# Side-chain replacements in a minibinder against a ChrR-like cupin

Our target was a ChrR-like cupin domain-containing protein from unclassified Candidatus Rokubacteria.

Target sequence: MTAPPVSLYVDPASRAWVERRPGVHWKTLWEEGDRRAVLIRYDAGAVIPRHRHLGDEQIWVLEGAVSDDTGVCRAGAYARRPPGCVHTVTSKDGALVVALMSGSTEPC

Starting minibinder sequence: MSEKEYFIFYSKRLIEALKEGLRRLRAGELSEQEKEALREQTRFVREEIEALMARNPKLEKEEEELIKESYRLIALIREELERQARKAQ

This is the structural model for those sequences.
């Protein structure tokens, strides 16, 4: 057996932003297989069109807010998108979010 | 917004970003972290194109032109990233 894994410490300042979708920027903190943790910045007015989550997504909002058809997740709050969840995500005034995700999404 | 309308909007925005990324890459203006981010962006763009094509086997002319331009820019960016990596060794 190999040695046990050790803790991973990541300073997001050492990463550059990547525009994953219009107005939605990622800094991948770690990625292993189909699982990942990502710091996400939403520009004001950003929209992720209607999509279905094939895996699970958990988010914690650090700044601003993100909304969908059923609610708003504001700074300090948490939201979970279970597999099968369908929604359009918006951020009227922008946001900074940490997301833990598995799998992918598909447009619908 | 339909998937095709979103793709057209997204592609035009990303093509502008890829052009600027390529310009900065060629001008030596990108840090190593920014080069890695640009490489990752080309992967995201390719994934979106592949998903669109898989769901829409017949594309209209505007969609085809945007896809061609995207692939062209991705290829140029990846070639330049590779060239710079070889030169640094």
């Amino acid at each position: 057996m190999t040695a046990p894994p050790v803790s991973l410490y990541v300073d997001p300042a050492s990463r550059a932003w990547v525009e994953r979708r219009p107005g939605v920027h990622w800094k991948t903190l770690w990625e292993e297989g189909d699982r990942r943790a990502v710091l996400i910045r939403y520009d004001a007015g950003a929209v992720i069109p209607r999509h279905r989550h094939l895996g699970d997504e958990q988010i914690w909002v650090l700044e601003g807010a993100v909304s969908d058809d059923t609610g708003v997740c504001r700074a300090g709050a948490y939201a979970r998108r279970p597999p099968g969840c369908v929604h359009t995500v918006t951020s009227k005034d922008g946001a900074l979010v940490v997301a833990l995700m598995s799998g992918s999404t598909e447009p619908c | 917004m339909s998937e095709k309308e979103y793709f057209i909007f997204y592609s035009k925005r990303l093509i502008e970003a890829l052009k600027e990324g390529l310009r900065r890459l060629r001008a030596g203006e990108l840090s190593e972290q920014e080069k890695e981010a640009l490489r990752e962006q080309t992967r995201f763009v390719r994934e979106e194109i592949e998903a669109l094509m898989a769901r829409n086997p017949k594309l209209e002319k505007e969609e085809e032109e945007l896809i061609k331009e995207s692939y062209r820019l991705i290829a140029l960016i990846r070639e330049e990233l590779e060239r710079q990596a070889r030169k640094a060794q």

Every structure and binding outcome here was computed, and none was measured.

## F44→D

We began in the binder's second helix, where F44 lay against the target's V18, R20 and W26. Under F44→D, the predicted affinity moved downward, so the starting design remained our reference, the best design so far. The variant could not be placed reliably on the target. Presumably, a short, charged aspartate was a poor cover for valine and tryptophan, even with an arginine nearby.

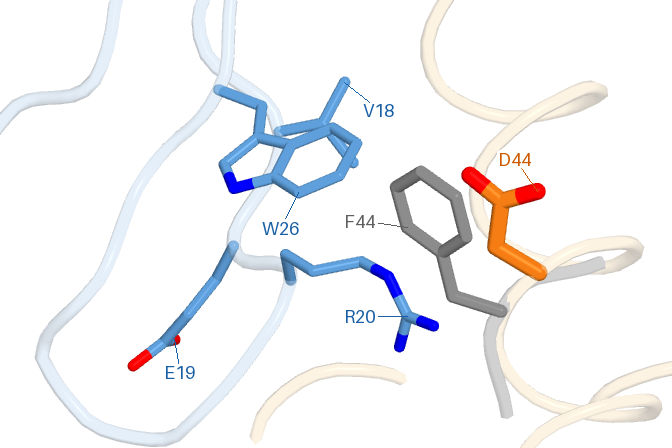
F44→D laid onto the earlier design's pose, with the old side chain gray, the new one orange, and target V18, E19, R20 and W26 blue. Only one of the repeated predictions is pictured each time, with dashes for its possible hydrogen bonds; the text follows the consensus of the predictions, so the two can differ.

## Q41→K

One helical turn away, binder Q41 rested on target V18. The Q41→K variant was predicted to perform worse than the reference. No dependable pose emerged, so we can only suppose that a longer, positively charged side chain suited this spot less than a neutral amide.

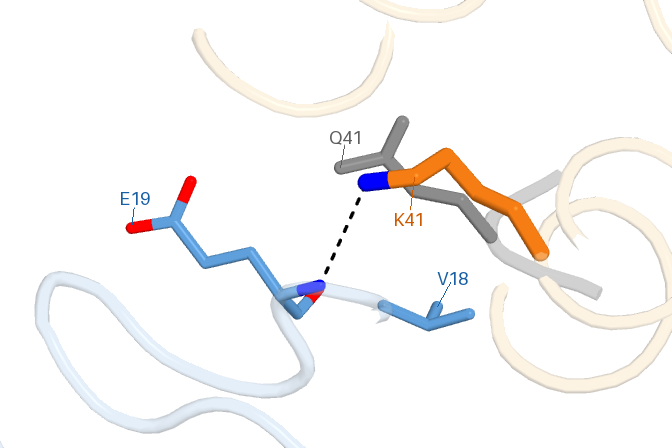
Q41→K beside target V18 and E19.

## F44→H

Back at binder F44, histidine replaced the ring that covered target V18, R20 and W26. With F44→H in place, the prediction was that the binder plausibly bound worse than the reference. Its placement was uncertain. Histidine is aromatic but smaller and more polar, which suggests that having a ring was not enough.

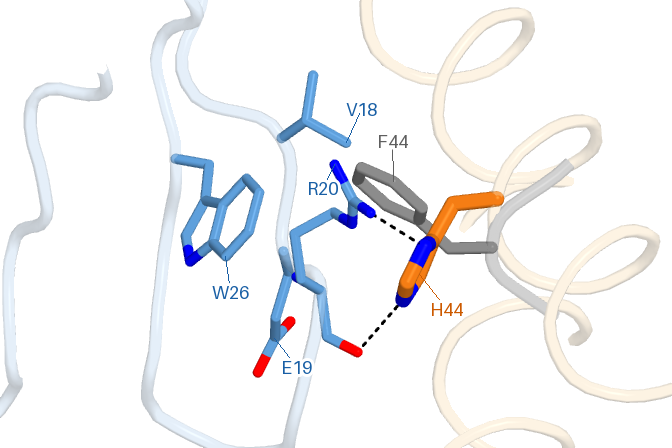
F44→H with target V18, E19, R20 and W26.

## L14→M

Now to the binder's first helix, where L14 only grazed target E19. If tested, L14→M was expected to come out far ahead, and it became the reference.

M14 settled against target E19 and P22, perhaps because its flexible, unbranched chain could reach where leucine's fork could not. Elsewhere, binder R55 gained a hydrogen bond to the backbone of target P107. The predicted gain came even though binder Y10 lost its hydrogen bond to the backbone of target R20, and binder E48 its salt bridge with that arginine.

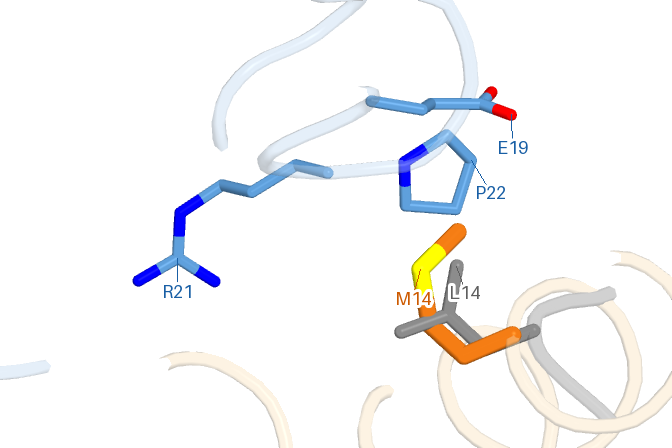
L14→M near target E19, R21 and P22.

## A37→M

Binder A37, in the second helix, sat against target A16. Under A37→M, the computed affinity fell below that of the reference. The methionine lay on target V18 instead, and binder Q33 met target R15. But binder E40 lost its contact with target V18 and its hydrogen bond to T28, while binder E3 left target P107. The larger side chain may have displaced a useful neighbour.

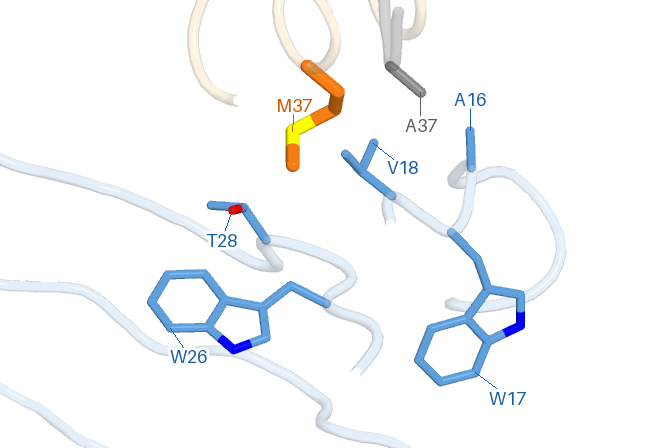
A37→M with target A16, W17, V18, W26 and T28.

## F44→I

Next, isoleucine took the place of binder F44 over target V18, R20 and W26. The F44→I variant performed far worse than the reference in the predictions. I44 kept only R20. Binder E40 lost its hydrogen bond to target T28, and binder E3 and R55 lost their interactions with target P107. Hydrophobicity alone apparently could not substitute for a broad, flat ring.

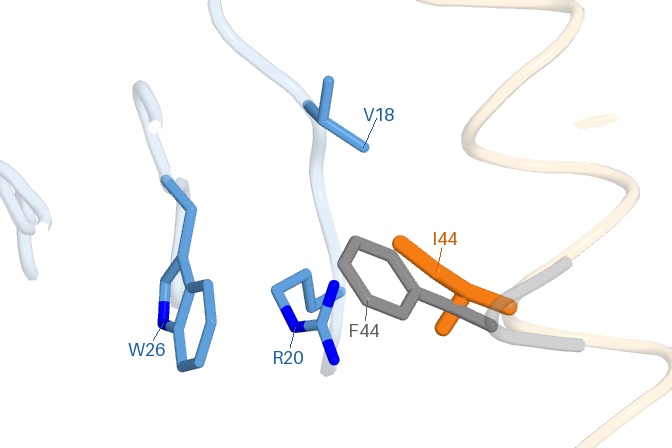
F44→I against target V18, R20 and W26.

## Q33→A

Near the start of the second helix, binder Q33 brushed target S14 and A16. With Q33→A in place, the modelled binder plausibly bound better, and this became the reference, carrying M14 with it. A33 nestled against target R15. Trimming a flexible, little-used side chain may have allowed a closer fit, and alanine also tends to stabilize helices.

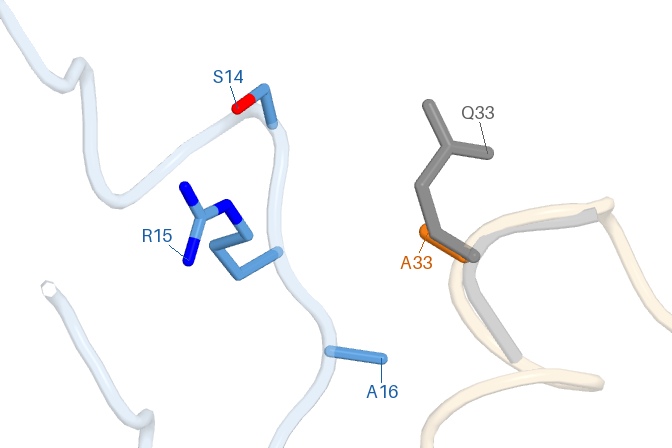
Q33→A beside target S14, R15 and A16.

## Q41→W

In this reference, binder Q41 lay on target V18 and also hydrogen-bonded to the backbone of E19. Put to a test, Q41→W was expected to finish far behind. There was no trustworthy pose to inspect, but a bulky indole would probably struggle both to fit here and to reproduce the amide's hydrogen bond.

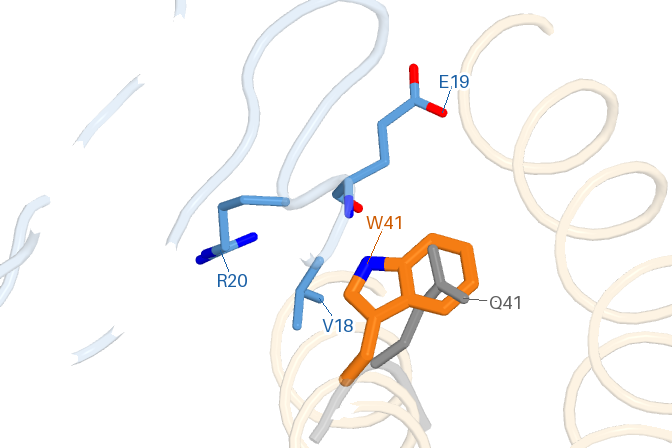
Q41→W laid onto the earlier design's pose, with target V18, E19 and R20.

## Q41→R

Arginine then replaced the same glutamine, with its contacts to target V18 and the E19 backbone. Under Q41→R, the predicted affinity dropped far below that of the reference.

R41 merely skimmed those two residues, and the hydrogen bond was gone. Binder Y10 came off target R21 and binder M14 off target P22, although binder E47 gained a salt bridge with target R20. Notice that a nearby glutamate did not make a positive charge welcome, probably because the useful partner here was its backbone.

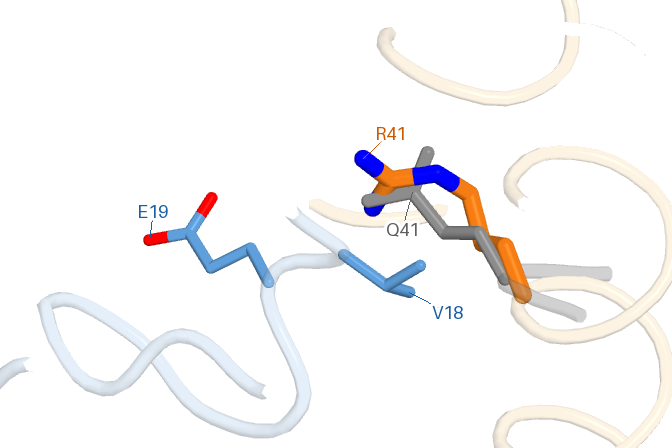
Q41→R next to target V18 and E19.

## F44→L

This trial put leucine where binder F44 spanned target V18, R20 and W26. Against the target, the F44→L variant was computed to perform far worse than the reference. Like isoleucine, leucine held only R20. Binder Y6 gained a hydrogen bond to target R21, but binder Y10 lost contact with that residue, and binder E40 lost its bond to target T28. Both aliphatic replacements seemed to lack the ring's reach.

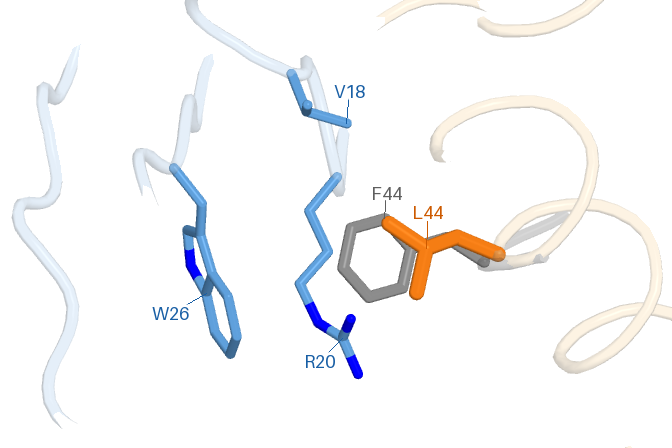
F44→L with target V18, R20 and W26.

## E48→F

Further along the second helix, binder E48 formed a salt bridge with target R21. With E48→F in place, the binder plausibly bound far worse than the reference, according to the prediction. The ring still leaned on R21, while binder M14 lost target P22. Contact with the arginine was apparently no substitute for pairing with its charge.

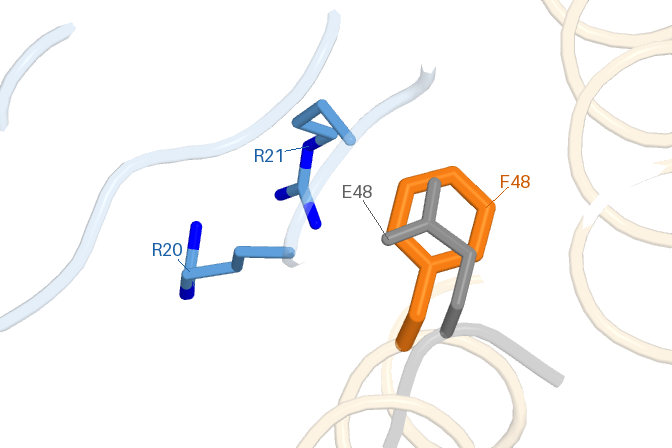
E48→F beside target R20 and R21.

## M14→L

Binder M14, resting on target E19 and P22, was returned to leucine, this time with A33 present. If tested, M14→L was expected to trail the reference by a wide margin.

L14 hardly reached E19, and binder Q41 lost its hydrogen bond to that residue's backbone. Binder Y10 regained both its contact with target R20 and the backbone hydrogen bond there. In both directions, then, the arrangement with methionine seemed to be worth more than that tyrosine bond.

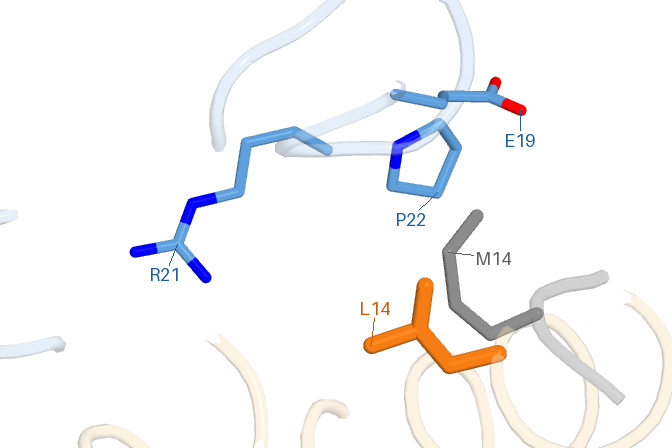
M14→L near target E19, R21 and P22.

## A17→V

A turn along the first helix, binder A17 had no consistent contact with the target. Under A17→V, the predicted affinity moved upward, and V17 joined M14 and A33 in a new reference. The valine touched target E19 only lightly, while binder Q41 now also pressed against E19. Extra bulk may have firmed up the neighbouring interface, though so faint a contact explains little by itself.

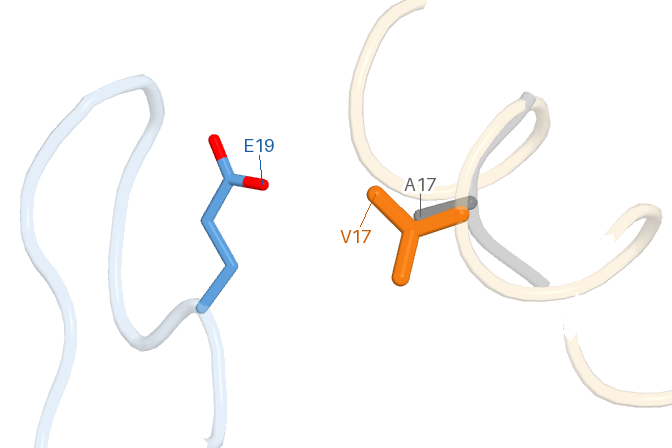
A17→V with target E19.

## A37→V

We returned to binder A37, whose methyl group met target A16. The A37→V variant was predicted to perform far worse than the reference. Valine touched both A16 and V18 on the target, yet binder M14 lost target E19 and P22, and binder Q41 lost its backbone hydrogen bond to E19. As with methionine here, added bulk seemed to buy a local contact at the expense of the wider fit.

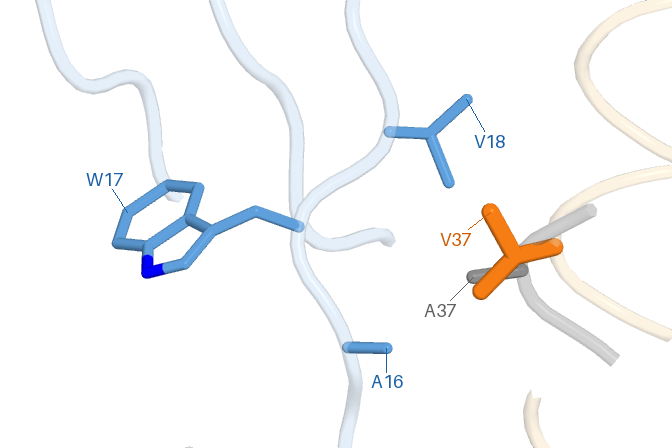
A37→V against target A16, W17 and V18.

## R55→K

At the far end of the second helix, binder R55 lay against target P107. With R55→K in place, the modelled binder plausibly bound about as well as the reference, which kept its arginine. K55 hydrogen-bonded to the backbone of P107, suggesting that either long, positive side chain could serve there.

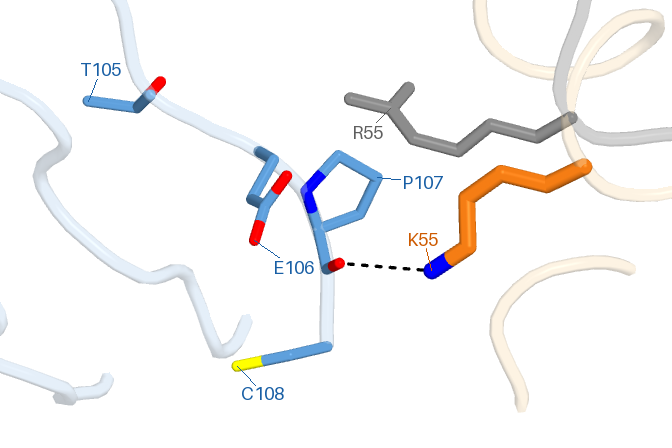
R55→K beside target T105, E106, P107 and C108.

## M14→Y

Tyrosine replaced binder M14 at its seat on target E19 and P22. In a test, M14→Y was expected to come out far behind the reference.

Y14 traded those contacts for a hydrogen bond to the backbone of target R20, and binder Y6 gained one to target R21. Meanwhile, binder Q41 no longer pressed on target E19, nor binder R55 on target P107. The rigid ring, like branched leucine, probably could not follow this surface as methionine did.

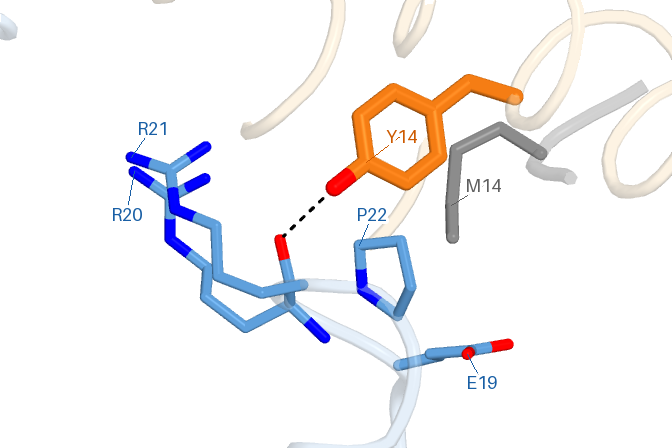
M14→Y with target E19, R20, R21 and P22.

## L14→M/A17→V/Q33→A

The best design in the series carried L14→M/A17→V/Q33→A. It was predicted to bind far better than the start, and its interface was modelled with confidence.

Final sequence: MSEKEYFIFYSKRMIEVLKEGLRRLRAGELSEAEKEALREQTRFVREEIEALMARNPKLEKEEEELIKESYRLIALIREELERQARKAQ

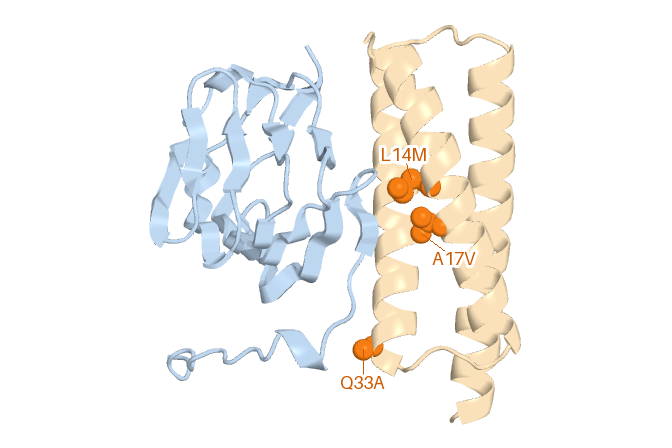
The whole final complex, with the target pale blue, the binder pale orange, and the L14→M/A17→V/Q33→A side chains as orange spheres.

So what does this target want from a binder? On the second helix, the predictions favored phenylalanine at 44, broad enough to cover target V18, R20 and W26. They favored glutamine at 41, its neutral amide bonded to the backbone of target E19, and glutamate at 48, paired in the final complex with target R20 and R21. Small alanines were preferred at 33 and 37, facing the target loop at R15 and A16, while position 55 accepted arginine or lysine.

On the first helix, the predictions favored flexible methionine at 14, against target E19 and P22, with valine nearby at 17. Binder F9, Y10 and R13 also gathered around P22, with R13 forming a salt bridge to E19. Elsewhere, binder E40 hydrogen-bonded to target T28 and binder R43 paired with target E31. Those supporting positions were never varied, so their preferences remain open.

The predictions argued against enlarging binder position 37, putting bulky or positive side chains at 41, shrinking the ring at 44, exchanging the charge at 48 for a ring, or using leucine or tyrosine at 14. Several losing variants gained a hydrogen bond or salt bridge, so any new contact should be weighed against what the rest of the interface gives up.